The binder covers a surface of a GntR-family transcriptional regulator from Bacillota that runs from a helix lined with nonpolar side chains across neighbouring strands and loops. The binder is a 64-residue protein with three helices. All structures are computed, and each verdict rests on a prediction of the interface, not on a measured affinity.

Target: MKSSILSGSNNGRNKNKNERSTSDMPRYEQIALEIASKIARKHYKQGEKLYGRSALAGQYNVSPETIRRAVALLQSMNVVVAQPGRGIIVGTAEAAEAFIKEFESRYIVQDMCNQIVQLVEERNRLNREIDEILNKLVAYTTRMAGRLQKIEEIQVPRGSYLVGKSLSAVDFRARTGATVLAVERNGEQIFSPDVSFIIQEADILVFVGPPESKNKVYDLVNT

Starting binder: MSFETLLKIFKASVENLGKSPYDEETVLFLFAELLKEAQENPKNKKYLIEIVEEMKKFLKMLSQ

Modelled complex:
Amino acid sequence: MKSSILSGSNNGRNKNKNERSTSDMPRYEQIALEIASKIARKHYKQGEKLYGRSALAGQYNVSPETIRRAVALLQSMNVVVAQPGRGIIVGTAEAAEAFIKEFESRYIVQDMCNQIVQLVEERNRLNREIDEILNKLVAYTTRMAGRLQKIEEIQVPRGSYLVGKSLSAVDFRARTGATVLAVERNGEQIFSPDVSFIIQEADILVFVGPPESKNKVYDLVNT
Amino acid sequence: MSFETLLKIFKASVENLGKSPYDEETVLFLFAELLKEAQENPKNKKYLIEIVEEMKKFLKMLSQ
Repeated sequence: MKSSILSGSNNGRNKNKNERSTSDMPRYEQIALEIASKIARKHYKQGEKLYGRSALAGQYNVSPETIRRAVALLQSMNVVVAQPGRGIIVGTAEAAEAFIKEFESRYIVQDMCNQIVQLVEERNRLNREIDEILNKLVAYTTRMAGRLQKIEEIQVPRGSYLVGKSLSAVDFRARTGATVLAVERNGEQIFSPDVSFIIQEADILVFVGPPESKNKVYDLVNT
Repeated sequence: MSFETLLKIFKASVENLGKSPYDEETVLFLFAELLKEAQENPKNKKYLIEIVEEMKKFLKMLSQ
């Protein structure tokens, strides 16, 4: 895992996910795309000389440096060629089409990658906030649960005093301090049995109580 | 005991509060145990909303 990719990227002032429009693109890139579009549509023919940098600067209402950067970008993909004494010479429509496709594709891929990073960072932040709240909830509710500690199980043996009696008839909670949460009978679970539930041999009692309850339940069940 | 069985016991304890041997202390214990299990096993975190909503139901019952 590349930790440097995850750290520091897109922190601070980020380009938000809705700034993919060409209006956020540097002006020289916009001009490069416009020129490439004209070449691709054959408004300029291959081998034709474009206006000089001064004329293009005037046409696009930008500095000559902005035009120089646009031309350099186009030349990097052979859309135009700057030749001494001949100026800026138009390449092929095919090179212009490749420039448009490659330029848009790289921008799209970069933007999608940035969106993924932003989404992962937000997910991680939300997960940390959830974990902080969960820690507090566990702390509060554990204290509010008093001395209850472990969910235990015990099987009611044949001949047990409990067989044929309800939890209330044996005063189970008062004698053990434990609460029966469920009974497993014949592989089926009976949740939240009420105090009138009749205990049978081989029932598995699922219970909770203070630490001393385990031995008291054991003694009562085996009476 | 599976996480899903513990969740069923918890939901039953809330539903039967005051009508069975379950009390407030037991409900709070089961809630804490479910939260601990959800923190320890990421697969169980998908149940967090269900667990919290059941606790909110319990708290509402206590107020009236």

Each variant is made from the template, the best design so far, and compared with it. Residues cited with numbers up to 64 belong to the binder, and higher numbers to the target.

K19->H is expected to make little difference. Neither side chain makes lasting contact with the target from this loop position, and lysine stays.

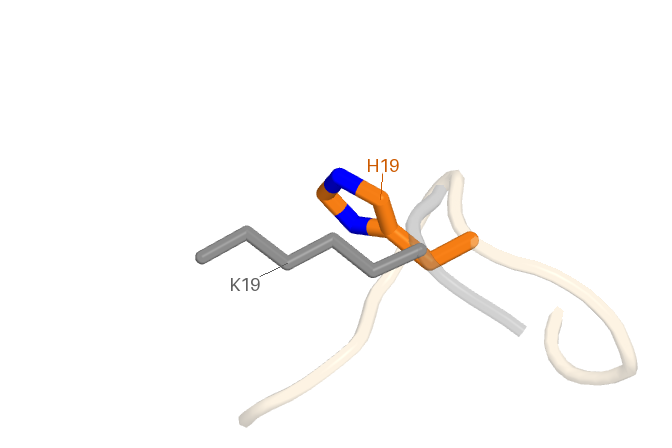
K19->H, with no target residue near enough to draw; close-ups show old side chains in gray, new ones in orange and target residues in blue. Only one of the repeated predictions is pictured each time, with dashes for its possible hydrogen bonds; the text counts only contacts that most of the models share.

L28->I + F29->Q is predicted to hurt and is dropped. In helix 2, F29 lies against target L148, Q149, K150, I151 and V208, whereas glutamine reaches only A145 and I151. Isoleucine trades T141 for A145, and the salt bridge from binder D23 to target R173 disappears. Losing the ring's broad nonpolar contact is a plausible cause, though the mutations are not tested separately.

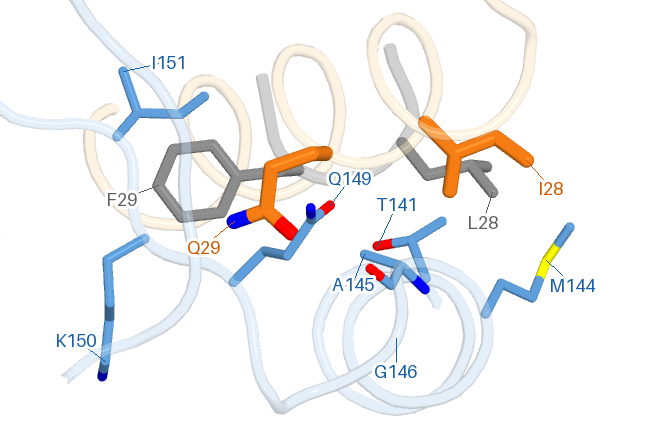
L28->I + F29->Q beside target T141, M144, A145 and I151.

L48->W comes out about even and is not kept. The larger ring in helix 3 retains target L134 and extends to I130, without evident benefit.

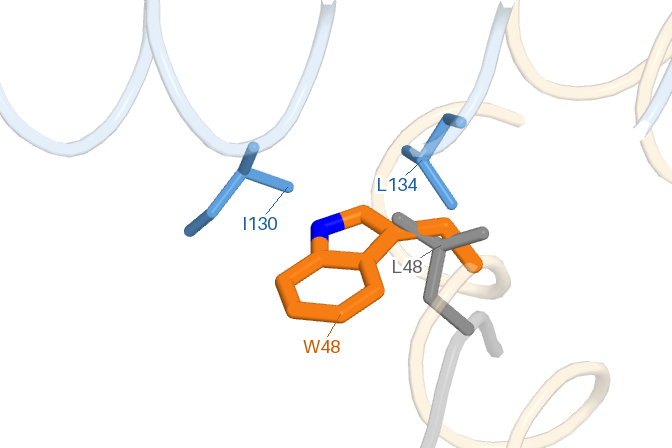
L48->W with target I130 and L134.

P21->Q is expected to help and enters the template. This loop residue keeps its backbone hydrogen bond to target R173, while its packing moves from T179 to R173 and V195. The longer, more flexible glutamine may fit this partly polar patch better than proline does.

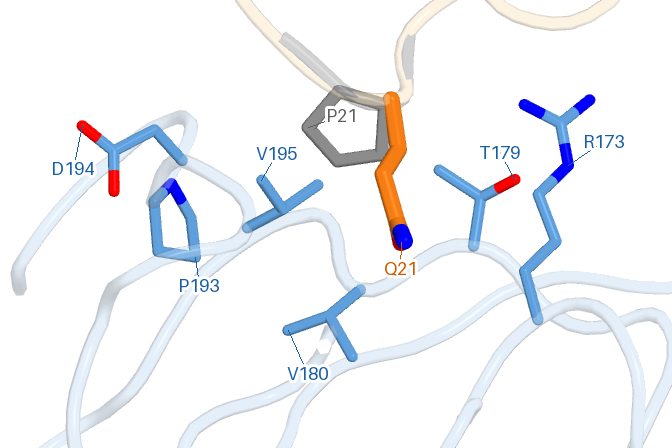
P21->Q among target R173, T179 and V195.

L30->Q should hurt, so leucine remains. Leucine in helix 2 rests on target strand residue L181, but glutamine only grazes L181 and I151. Binder Y22 also loses its hydrogen bond to the L181 backbone. A polar amide probably suits these aliphatic neighbours poorly.

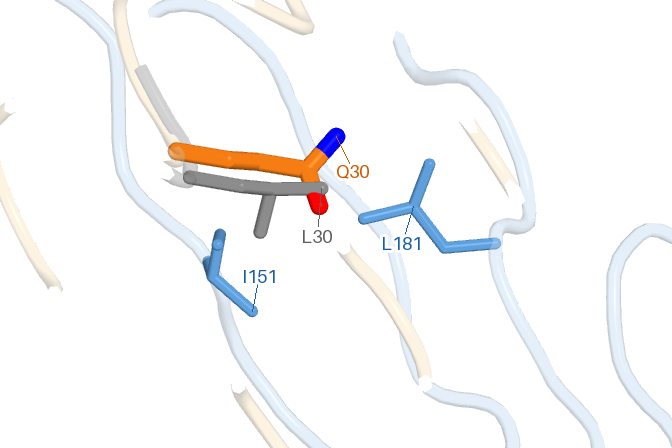
L30->Q near target I151 and L181.

F29->V + A32->Q is expected to hurt and is set aside. Valine keeps target Q149 and I151 but gives up L148, K150 and V208. Q32 gains hydrogen bonds to T141, T142 and the V138 backbone, while binder Q21 loses its bond to R173. The smaller side chain at 29 may be responsible, or the bulkier one at 32 may shift the binder.

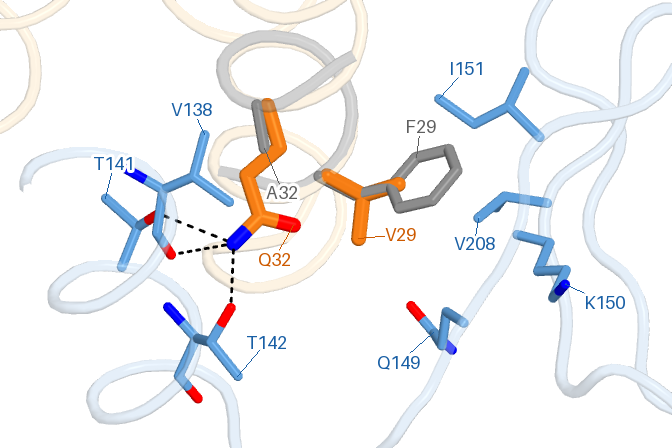
F29->V + A32->Q with target V138, T141, T142, I151 and V208.

N16->T leaves the prediction essentially unchanged. In helix 1, threonine turns a glancing contact with target S192 into a hydrogen bond, perhaps merely replacing a bond to water. Asparagine stays.

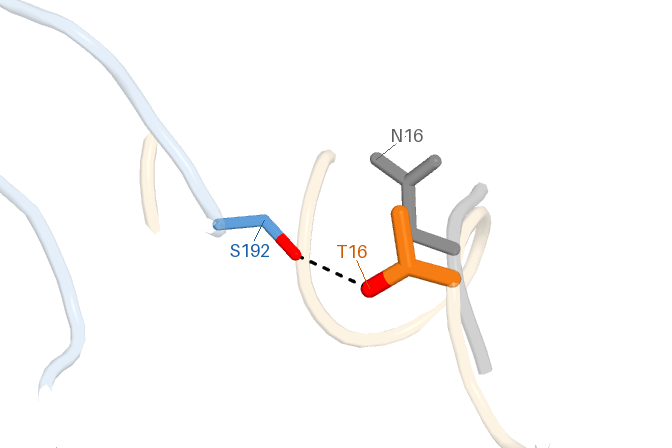
N16->T next to target S192.

L28->Y is predicted to help and is carried forward. Tyrosine preserves leucine's contacts with target T141 and M144 and adds A145, which binder F29 now meets too. The broad ring seems to cover this stretch of target helix more fully, with no new hydrogen bond involved.

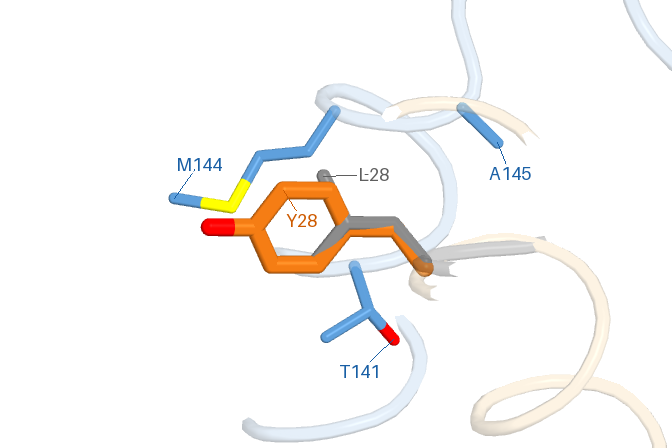
L28->Y against target T141, M144 and A145.

Q21->F is expected neither to help nor to hurt. Glutamine, which lies against target T179 in the current template, gives way to a ring touching V195, and the backbone bond to R173 persists. Binder T5 gains a hydrogen bond to Q189, but the template stands.

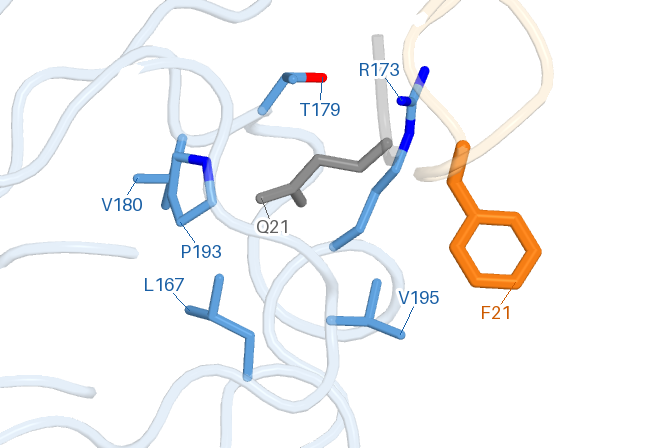
Q21->F among target R173, T179 and V195.

With L6->I, the prediction holds level and leucine is retained. Isoleucine in helix 1 sits more closely on target I151, and binder M1 picks up E153 and V206, yet these additions bring no clear advantage.

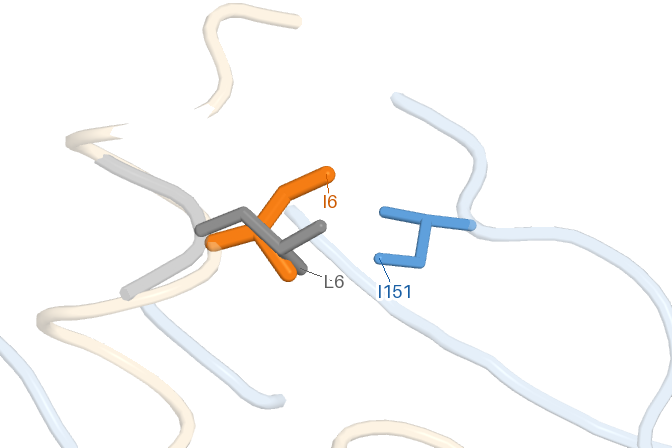
L6->I beside target I151.

I9->Y + Q21->T is predicted to be neutral and is not adopted. Tyrosine keeps target L181, A182 and F191, adding V206 and a hydrogen bond to Q189. Threonine loses the backbone bond to R173 and only skims its surroundings. A gain in helix 1 could be offsetting a loss in the loop, or both could matter little.

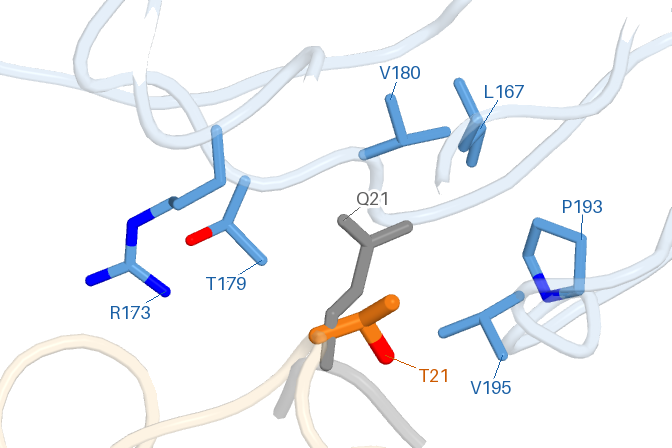
Q21->T near target R173, T179, P193 and V195.

K8->M should change little, and lysine stays. Both side chains lean on target F191, which suggests that lysine's hydrocarbon stem already supplies what this ring needs.

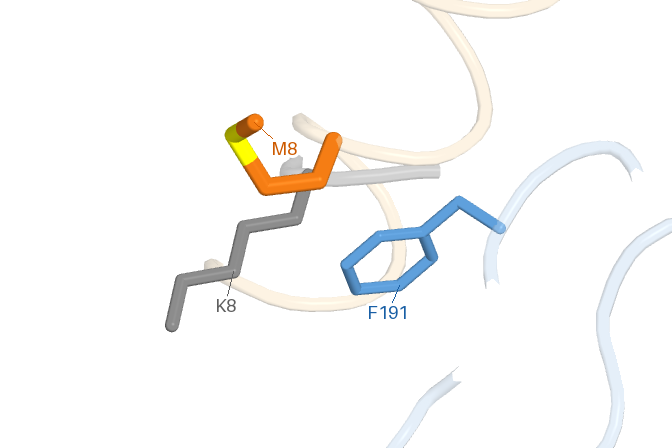
K8->M alongside target F191.

Y22->A + Q39->L is expected to help, and both mutations join the template. In helix 2, leucine gives up glutamine's hydrogen bond to target N135 and lies along D131, L134 and N135. Alanine surrenders most of tyrosine's contact with T179, L181 and S192, including the bond to the L181 backbone. Nearby, binder A12 meets F191, N16 bonds to the S192 backbone, and K19 forms a backbone-to-backbone hydrogen bond with V195. Removing the ring may let the loop settle, and leucine may suit the target helix better, but neither can be credited alone.

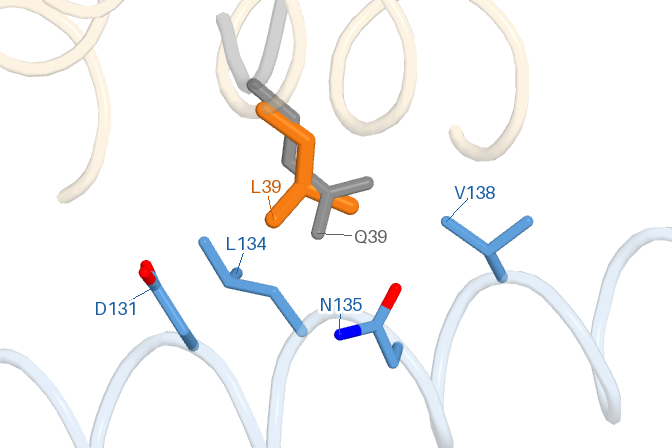
Q39->L with target D131, L134, N135 and V138.

Q21->Y has no appreciable predicted effect, so glutamine remains. Tyrosine keeps target L167 and the backbone bond to R173. It exchanges the T179 contact and a hydrogen bond to the V180 backbone for packing against R173 and V195, apparently an even trade.

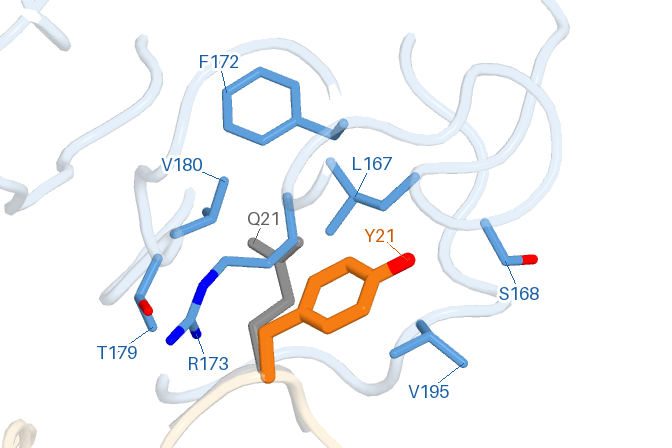
Q21->Y among target L167, R173, T179, V180 and V195.

T5->G + F29->Y is expected to be neutral and is left out. Position 5 only brushes the target with either residue. Tyrosine keeps all of phenylalanine's partners and adds a hydrogen bond to the backbone of target Q149, consistent with the ring mattering more than the hydroxyl.

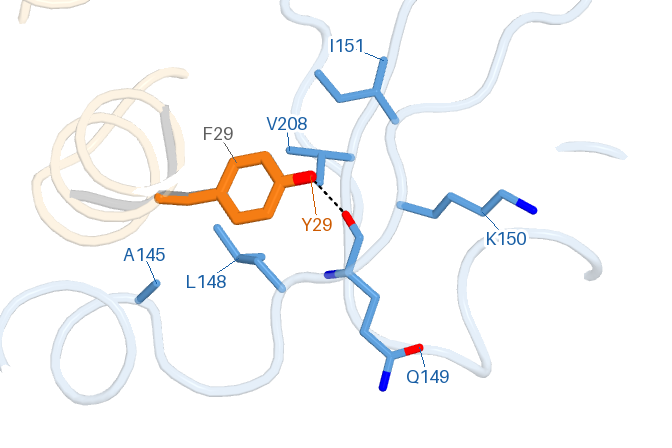
F29->Y with target A145, L148, Q149, I151 and V208.

For A32->S + E54->Q, the forecast is again little change, and neither is kept. Serine remains against target T141 and adds a hydrogen bond to T142. Position 54, in helix 3, has no persistent target partner before or after.

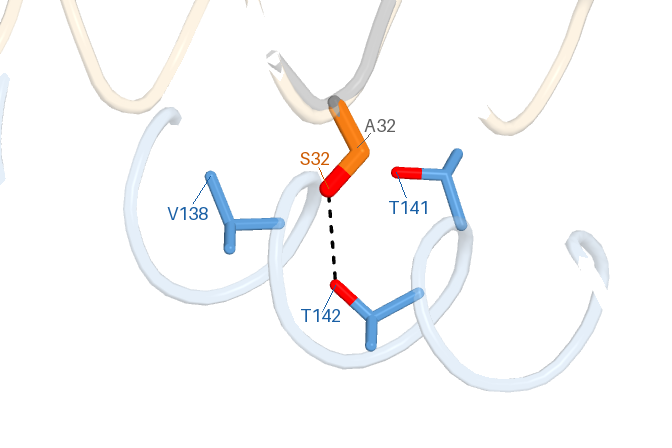
A32->S near target V138, T141 and T142.

K36->R is expected to leave binding much as it is, and lysine is retained. Both long side chains lie across target V138. Arginine also bonds to T142, without apparent gain.

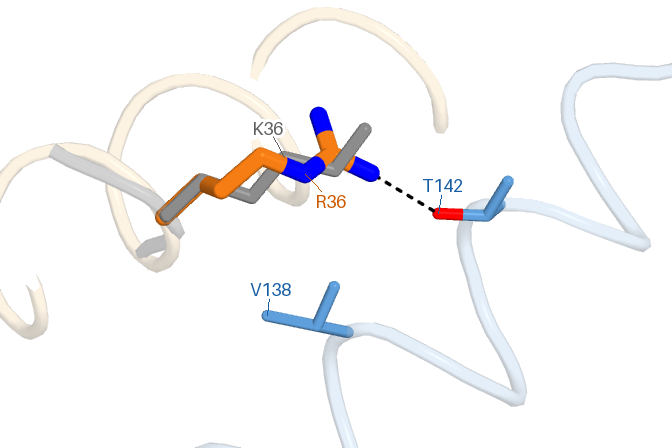
K36->R beside target V138 and T142.

The best design carries P21->Q + Y22->A + L28->Y + Q39->L. It ranks far above the start, and its interface is predicted with confidence.

Final binder: MSFETLLKIFKASVENLGKSQADEETVYFLFAELLKEALENPKNKKYLIEIVEEMKKFLKMLSQ

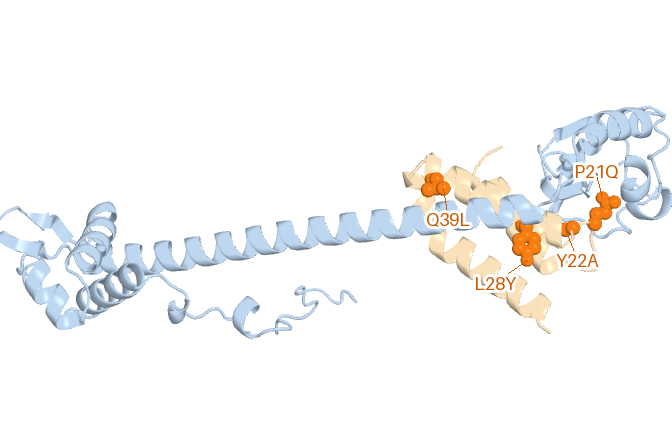
The final complex, with the target pale blue, the binder pale orange and side chains that differ from the start as orange spheres.

Against this target, the predictions favor a broad, largely nonpolar face on binder helix 2. That means tyrosine at 28 over target T141, M144 and A145, an aromatic ring at 29 reaching L148, I151 and V208, and leucine at 30 against L181. A small residue fits at 32, while F31, L35 and L39 follow the target helix. In helix 1, hydrocarbon surface at 8, 9 and 12 covers target F191.

In the binder loop, the predictions prefer glutamine to proline at 21, with aromatic rings doing about as well as glutamine. The backbone there and the acidic D23 both engage target R173. Alanine at 22 and leucine at 39 are favored as a pair. Changes to avoid are glutamine at 30 and, judging from paired mutations, loss of the ring at 29. Extra hydrogen bonds to target T142 or Q149 bring no evident predicted reward.